# Side-chain swaps in a minibinder against UPF0235 protein A2Z19_05945

The target was UPF0235 protein A2Z19_05945, from unclassified Deltaproteobacteria.

Target sequence: MSKDYSSPDGTYVTLKIHLHPRAAHEEINGLRGDSVKVRVTAPALEDKANAALKKFVAKKLKIAVSHVEIIAGHHSREKLLRISGVTKAEVEKAFGIPLPPG

Starting binder sequence: SYYDYIYSIDVASLSQRQTNHYVEVYSFRDNLLRQNPGLSRRQRRRARRALNKEFYEYAQRLQREGPGLTEQQLRQLARETMRRLERALRRVIQ

Modelled complex:
């Protein structure tokens, strides 16, 4: 257990997301407080909107969808995303925005 | 279908400190499952259920009591929860 699997700080980027379904196109739409605003084209059905969010973020970062996980707020527009295999700087570059300090 | 990761916690209500500890404990639980790939299908199901129960209790307590806790108390709650998660897994696998 003490082997290098450990720290969320060392292996993950965590994002607060404010999700807007039923958008005309998918996009990163700036910040809302400390949340990244994300628009997806999927309907406002929970499982479809959540799947679209994971897929869009994975595509934007050029990583596998399995590296993008919703870890809180599945039933809410306000979500907590955990993303593995990337750095904060890589996410900022891909999203075109500075992320809130974490 | 079981969504063991979503326990109705209100993300908008968490402070940054609470969010950091939530992520730490969530990731610890996830690591416990990943670091035990040799579990049978039945053992894995039992482990997931037991760990999710402990995590759910943590998440509810964090949301309910967290605003009144100091950073040291939040860290202690997280550490205690991680110990409970380890014990819960051990009881499943003996």
């Amino acid at each position: 257990m003490s082997k290098d699997y450990s720290s969320p700080d060392g292996t993950y980027v965590t994002l607060k997301i404010h999700l807007h379904p039923r958008a005309a196109h998918e996009e990163i739409n700036g910040l809302r407080g400390d949340s990244v605003k994300v628009r997806v084209t999927a309907p406002a059905l929970e499982d479809k909107a959540n799947a679209a969010l994971k897929k869009f973020v994975a595509k934007k970062l050029k990583i596998a969808v399995s590296h993008v996980e919703i870890i809180a707020g599945h039933h809410s527009r306000e979500k907590l995303l955990r993303i593995s295999g990337v750095t904060k700087a890589e996410v900022e570059k891909a999203f075109g925005i500075p992320l809130p300090p974490g | 279908s079981y969504y063991d990761y979503i326990y109705s916690i209100d993300v908008a209500s968490l402070s940054q400190r609470q969010t950091n500890h939530y992520v730490e404990v969530y990731s610890f639980r996830d690591n416990l499952l990943r670091q035990n790939p040799g579990l049978s299908r039945r053992q894995r199901r039992r482990a997931r259920r037991a760990l999710n129960k402990e995590f759910y209790e943590y998440a509810q307590r964090l949301q309910r009591e967290g605003p009144g806790l100091t950073e040291q108390q939040l860290r202690q709650l997280a550490r205690e929860t991680m110990r409970r998660l380890e014990r819960a897994l051990r009881r499943v696998i003996q």

All structures and binding outcomes described here were computed, and none was measured.

## 1. I9S+Y26F

Binder loop residue I9 grazed target A72 and G73. On the binder's first helix, Y26 lay against target E69, I71 and R82 and hydrogen-bonded to E69. With both swapped, computed binding went down. S9 made a backbone-to-backbone hydrogen bond with target G73, while F26 kept I71 and R82 but lost E69. The missing tyrosine hydroxyl was a plausible cause, although the swaps were not separated.

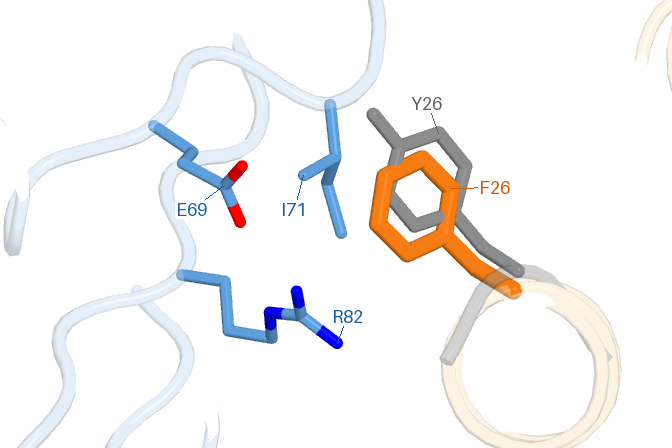
Binder swap Y26F, with the old side chain gray, the new one orange, and target E69, I71 and R82 blue. These views use one predicted model apiece and draw its polar contacts as dashes; the text follows the consensus of the predictions, so the two can differ.

## 2. T19I+N31K

Both swaps fell on helix 1, where T19 rested on target K16 and L80 and N31 had no lasting partner. Computed binding was essentially unchanged. I19 covered the same target residues and K31 stayed free, while the hydrogen bond from the binder's L14 backbone to target K16 disappeared. Isoleucine shares threonine's branched shape, which may have mattered more here than the hydroxyl.

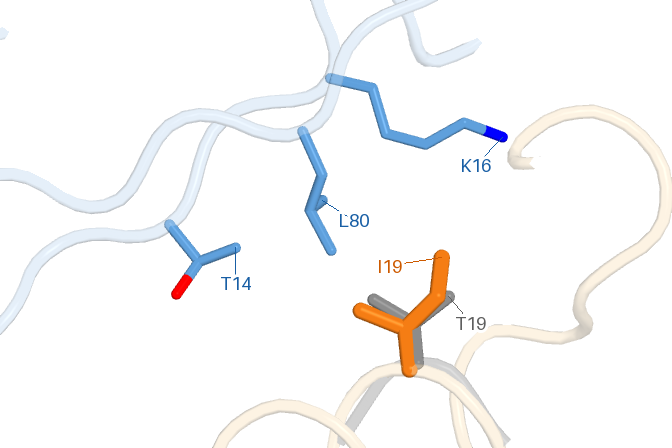
Binder swap T19I beside target T14, K16 and L80.

## 3. I6G+E54Q+I93V

Binder loop residue I6 brushed target I71, whereas E54 on helix 2 and I93 on helix 3 lay outside the interface. The design was predicted to bind about as tightly as the running best. The G6 backbone hydrogen-bonded to target H74, and Q54 and V93 found no partners. The replaced side chains had probably contributed little.

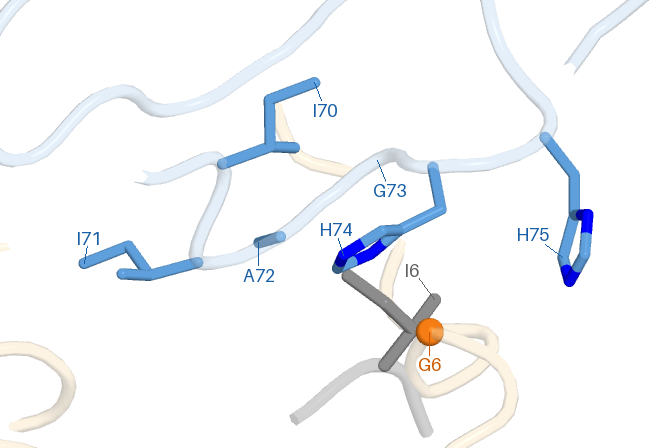
Binder swap I6G near the target stretch from I70 to H75.

## 4. I6W+L14Q+Q35W

In the binder, I6 lightly touched target I71, the backbone of loop residue L14 bonded to target K16, and Q35 on helix 1 was unengaged. Together these swaps were expected to hurt. Q14 retained the backbone bond, W6 grazed target H75, and W35 settled against target Y5 and P8. The binder shifted and picked up further contacts, so the bulky tryptophans may have encouraged a less favorable placement.

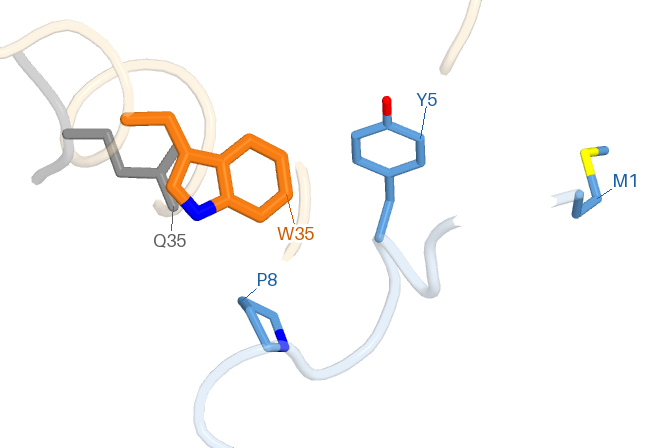
Binder swap Q35W with target M1, Y5 and P8.

## 5. E24I+Y26K

On helix 1, E24 had no regular partner, while Y26 spanned target E69, I71 and R82. Replacing them was predicted to destabilize the complex. In a shifted pose, I24 brushed target P8, and K26 touched target I71 and formed a salt bridge with E69. The lysine also brought a positive charge close to target R82. That repulsion and the loss of the aromatic ring may have outweighed the salt bridge.

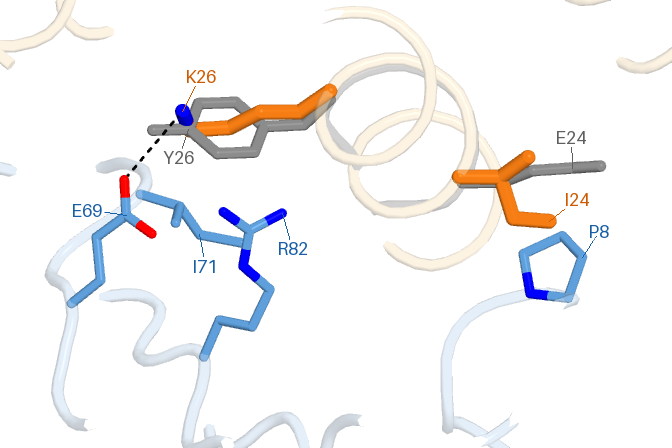
Binder swaps E24I+Y26K with target P8, E69, I71 and R82.

## 6. I9V+V23L

Binder I9 sat at the fringe of target A72 and G73, and V23 on helix 1 leaned on target T14. This design was predicted to bind more weakly. V9 only skimmed target G73, L23 reached L80 as well as T14, and binder Q16 gained a hydrogen bond to target K16. However, binder V11 and L14 lost hold of K16, and binder Y22 no longer packed against target I71. The larger leucine may have disturbed the fit of its neighbors.

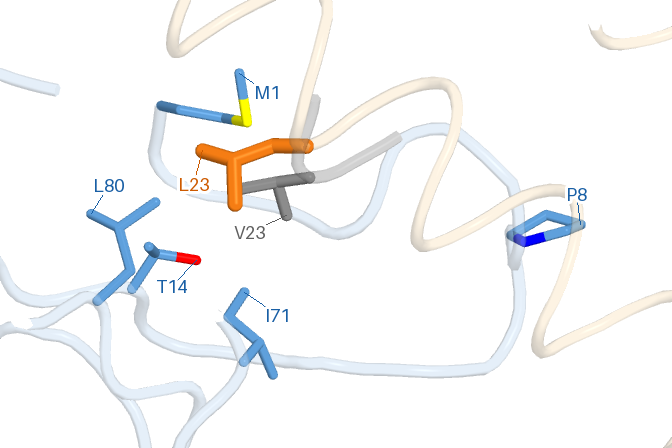
Binder swap V23L with target M1, P8, T14, I71 and L80.

## 7. L14W+Y26F

Binder L14 held target K16 through its backbone, and Y26 offered its hydroxyl to target E69. Computed binding went down when the two were exchanged. W14 preserved the backbone bond, but the binder moved and its V11 slipped away from target K16 and A72. F26 again lost target E69. The resemblance to design 1 suggested a role for the hydroxyl, though the tryptophan could also have contributed.

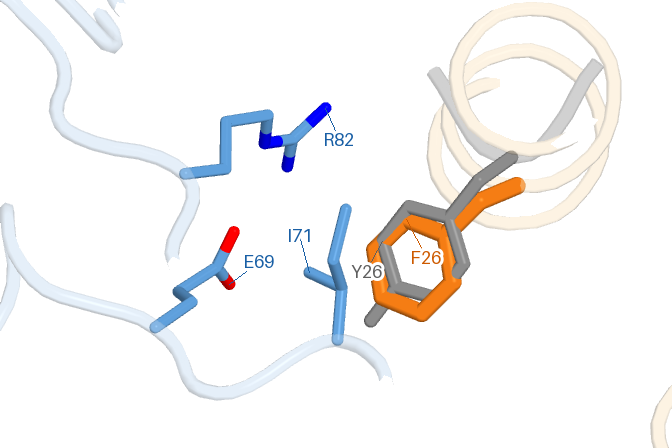
Binder swap Y26F facing target E69, I71 and R82.

## 8. Y22R+R34K

On helix 1, Y22 lay across target I71, A72 and L80 and hydrogen-bonded to the I71 backbone, while R34 just reached target Y12. The swaps were predicted to destabilize the complex severely. The binder could not be placed reliably, leaving its new contacts unknown. A flexible, charged arginine was probably a poor substitute for a ring on this hydrophobic patch.

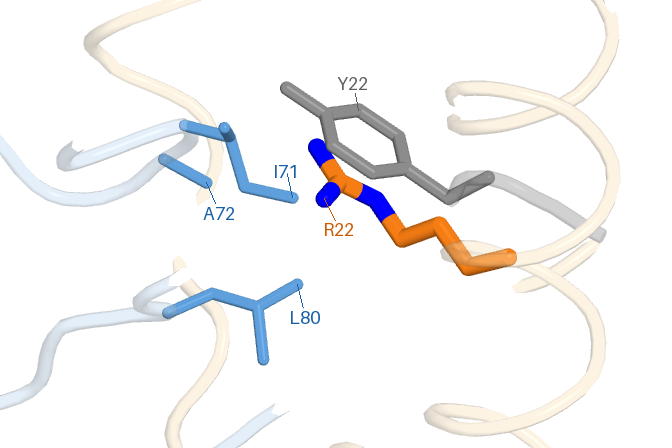
Binder swap Y22R with target I71, A72 and L80.

## 9. Y22K+V23L

This design replaced binder Y22, which covered target I71, A72 and L80, and its neighbor V23, which met target T14. Computed binding went down sharply, and no trustworthy arrangement of the complex emerged. As in design 8, placing a charge against nonpolar strand residues was the likely problem, with the leucine possibly adding to it.

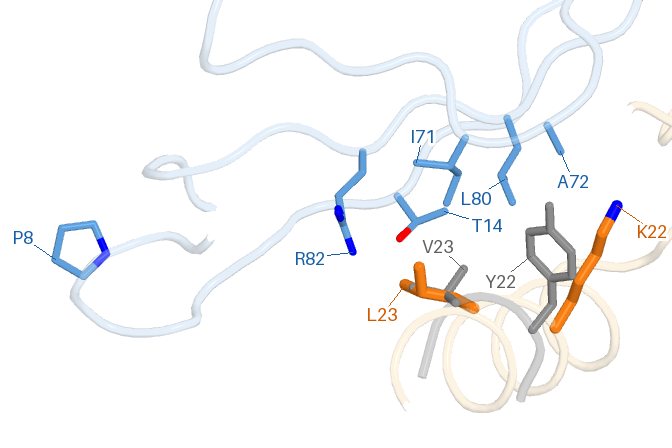
Binder swaps Y22K+V23L with target P8, T14, I71, A72, L80 and R82.

## 10. V11H+N31Y

Binder loop residue V11 nestled among target K16, A72, E78, K79 and L80, whereas N31 was free. The design was predicted to bind far more weakly. H11 kept those neighbors and added a hydrogen bond to the target K79 backbone, and binder Y31, E24 and F28 met target Y5. The bond from binder L14 to target K16 was lost, but the contacts hardly explained so large a drop. Histidine may have been too bulky or polar for the valine's site.

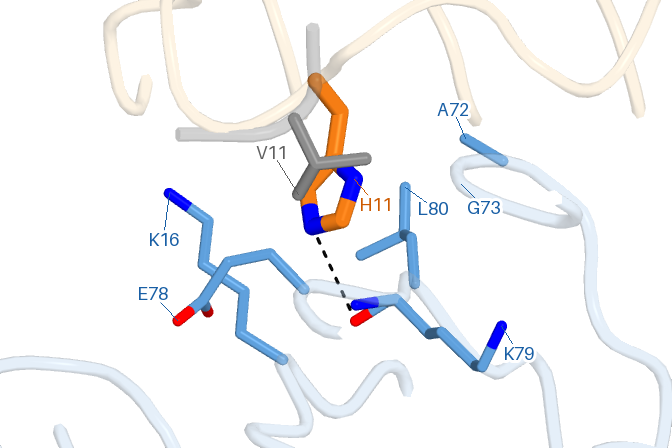
Binder swap V11H among target K16, A72, G73, E78, K79 and L80.

## 11. I9S+Q16G+E24K

Binder I9 grazed target A72 and G73, Q16 on helix 1 brushed target D34, P101 and G102, and E24 had no consistent contact. The combination was expected to hurt binding. Neither S9 nor G16 engaged the target, K24 skimmed target S6, and the pose moved. These marginal contacts offered no clear explanation, although glycine could have loosened the helix.

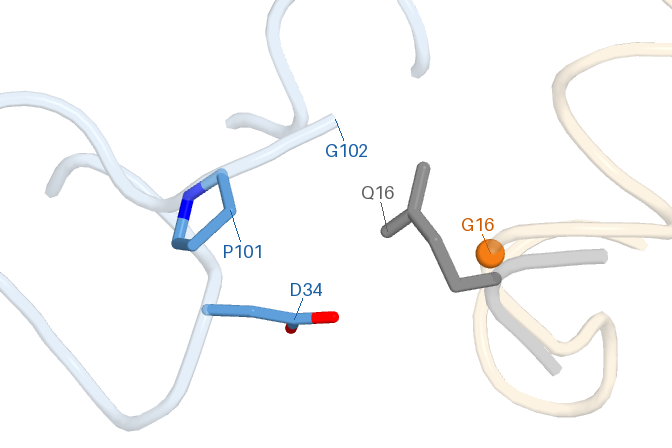
Binder swap Q16G near target D34, P101 and G102.

## 12. S8D+S27T

Binder loop residue S8 had no stable partner, and S27 on helix 1 hydrogen-bonded to target R82. Computed binding went up, and this design replaced the starting sequence as the running best. T27 kept the bond to R82. D8 lay along target A72 through H75, hydrogen-bonding to the G73 and H74 backbone and the H74 side chain. As the pose shifted, binder Y5 engaged target H75 and binder V23 reached target I71. A carboxylate readily accepts hydrogen bonds from a loop's backbone amides, which offered a likely reason, but neither swap was tested alone.

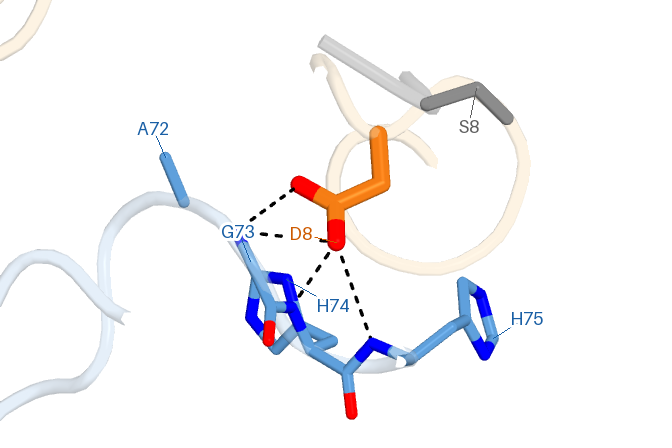
Binder swap S8D beside target A72, G73, H74 and H75.

## 13. A12G+L14K+Y26M

In the new running best, binder loop residues A12 and L14 lightly touched target E78 and K16, respectively. Binder Y26 rested on target I71 and R82, now without its bond to E69. Swapping all three was expected to hurt greatly, and no dependable pose was obtained. A more flexible loop, a positive charge near target K16 and the missing ring were all possible causes.

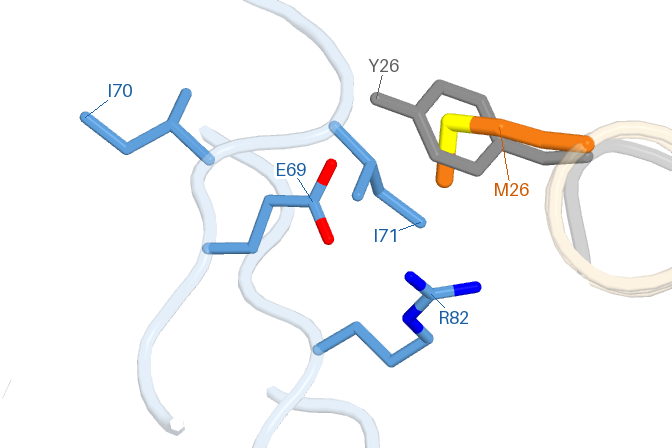
Binder swap Y26M, overlaid on the earlier design's pose, with target E69, I70, I71 and R82.

## 14. F28Y+D30K+Q35N

On helix 1, D30 formed a salt bridge with target R82 but sat near the like-charged target E69, while F28 and Q35 were unengaged. The swaps were expected neither to help nor to hurt. K30 paired with E69 and sat near R82, apparently trading one mix of attraction and repulsion for another. Y28 and N35 remained free, and binder Y5 and D8 lost some contact with target A72, H74 and H75.

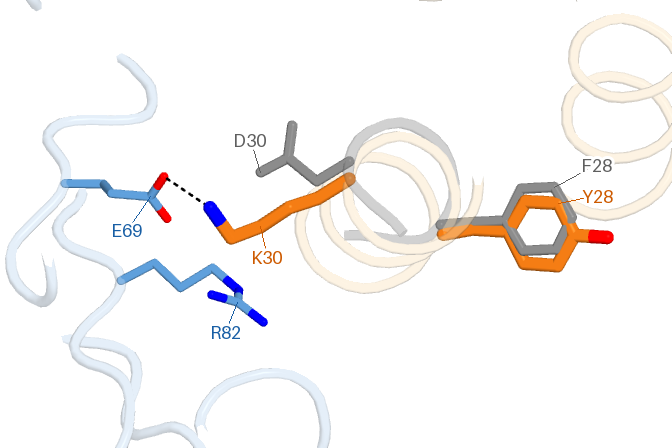
Binder swaps F28Y+D30K with target E69 and R82.

## 15. T19I+T27D+R29Y

Along helix 1, T19 touched target K16 and L80, T27 hydrogen-bonded to target R82, and R29 had no steady partner. Computed binding stayed about level. I19 again preserved the packing, Y29 remained free, and D27 formed a salt bridge with R82. Any benefit from that charge pair may have been offset as binder Y5 released target H75 and binder D8 left target A72.

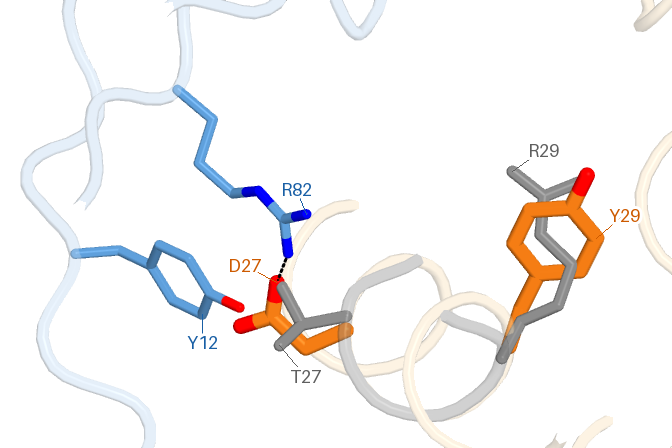
Binder swaps T27D+R29Y with target Y12 and R82.

## 16. D8L+V11N+Y22I

Binder D8 bonded to target G73 and H74, V11 sat among target A72, E78, K79 and L80, and Y22 covered target I71, A72 and L80. With all three replaced, the design was predicted to bind much more weakly. Its placement was too uncertain to assign contacts. Each swap plausibly mismatched its site, since leucine's side chain cannot accept hydrogen bonds, asparagine is polar, and isoleucine has neither ring nor hydroxyl.

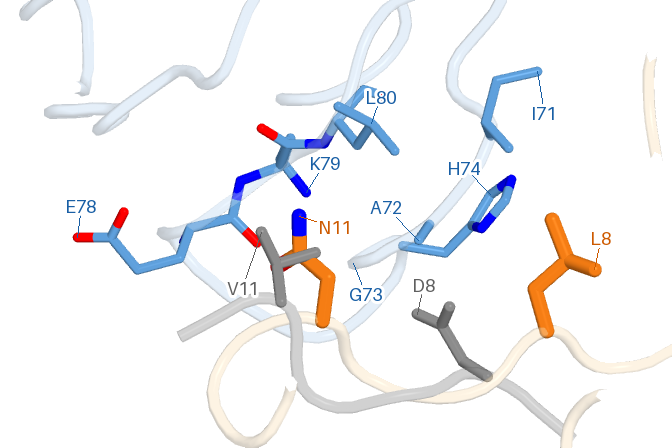
Binder swaps D8L+V11N with target I71 to H74 and E78 to L80.

## 17. I6G+D30K+Q35N

Binder I6 and Q35 had no lasting contacts in the running best, and D30 paired with target R82 close to target E69. The swaps were predicted to stabilize the complex, and all three were carried forward. K30 switched the salt bridge to E69 while remaining near R82, N35 brushed target P8, and G6 stayed free. Some binder loop contacts with target A72 and H75 were lost, so the contacts did not explain the gain. Design 14 had shared D30K+Q35N and design 3 had included I6G, both without benefit, suggesting that the effect depended on the combination.

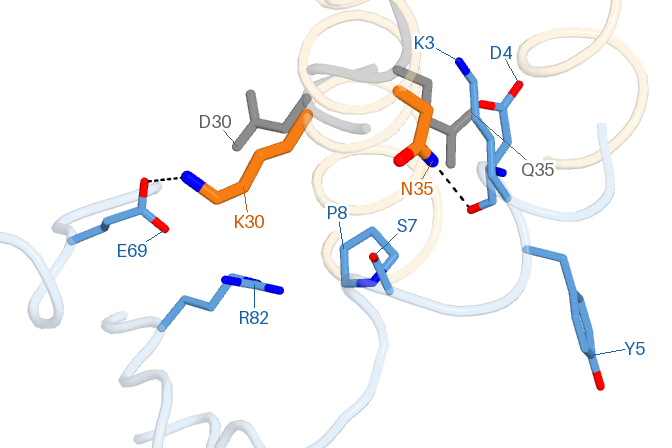
Binder swaps D30K+Q35N with target K3, D4, Y5, S7, P8, E69 and R82.

## 18. Y22F+N36L

Binder Y22 lay on target I71, A72 and L80 and bonded to the I71 backbone, while loop residue N36 was outside the interface. Computed binding went down, and the running best was kept. F22 retained the packing but lost the hydrogen bond, L36 found no partner, and binder I9 regained target A72. The hydroxyl therefore seemed to add something that the ring alone could not supply.

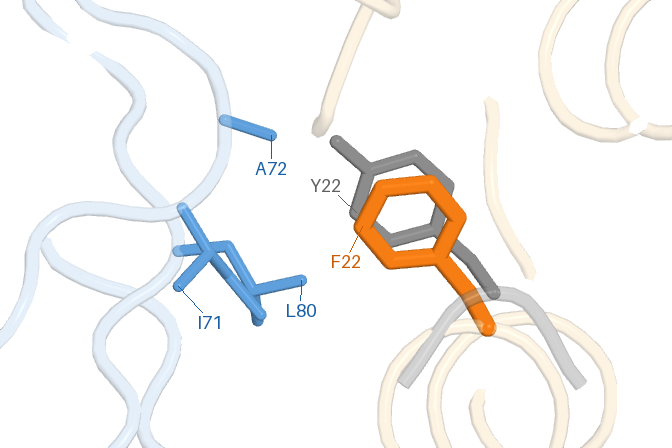
Binder swap Y22F against target I71, A72 and L80.

## The best design and what the predictions favored

Design 17 was the best overall. It carried I6G+S8D+S27T+D30K+Q35N and was predicted to bind far more tightly than the starting binder, with a confidently modelled interface.

Final binder sequence: SYYDYGYDIDVASLSQRQTNHYVEVYTFRKNLLRNNPGLSRRQRRRARRALNKEFYEYAQRLQREGPGLTEQQLRQLARETMRRLERALRRVIQ

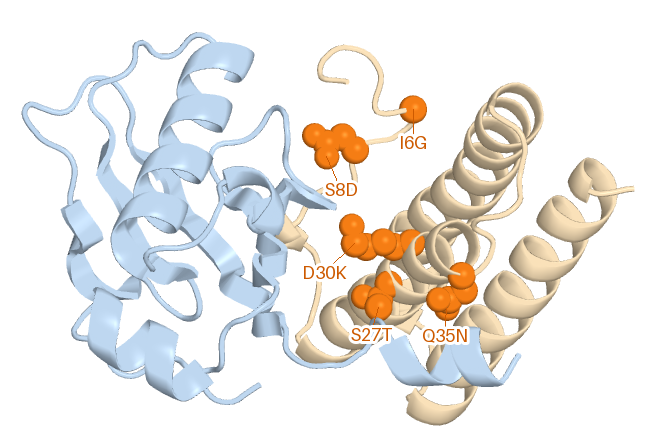
The whole final complex, with the target pale blue, the binder pale orange and the side chains that differ from the start as orange spheres.

The predictions favored a binder that covered target I71, A72 and L80 with a compact nonpolar side chain at position 11 and a tyrosine at 22, whose hydroxyl reached the target backbone. They also favored tyrosine at binder position 26, across target E69, I71 and R82, and valine at 23. Position 19 tolerated either threonine or isoleucine against target K16 and L80.

Around this core, the favored binder had an aspartate at 8 to bond with the backbone of target G73 to H75, and a small hydrogen-bonding residue at 27 for target R82. Binder position 30 could form a salt bridge with either charge, and lysine came out ahead only alongside both G6 and N35.

Because swaps were always made in groups, these preferences remained inferences. The predictions argued against positive charge at binder position 22, loss of the ring or hydroxyl at 22 or 26, and larger or polar residues at 11. They also gave no support to adding aromatic residues at 31 or 35 to reach target Y5, where extra contacts came with weaker computed binding.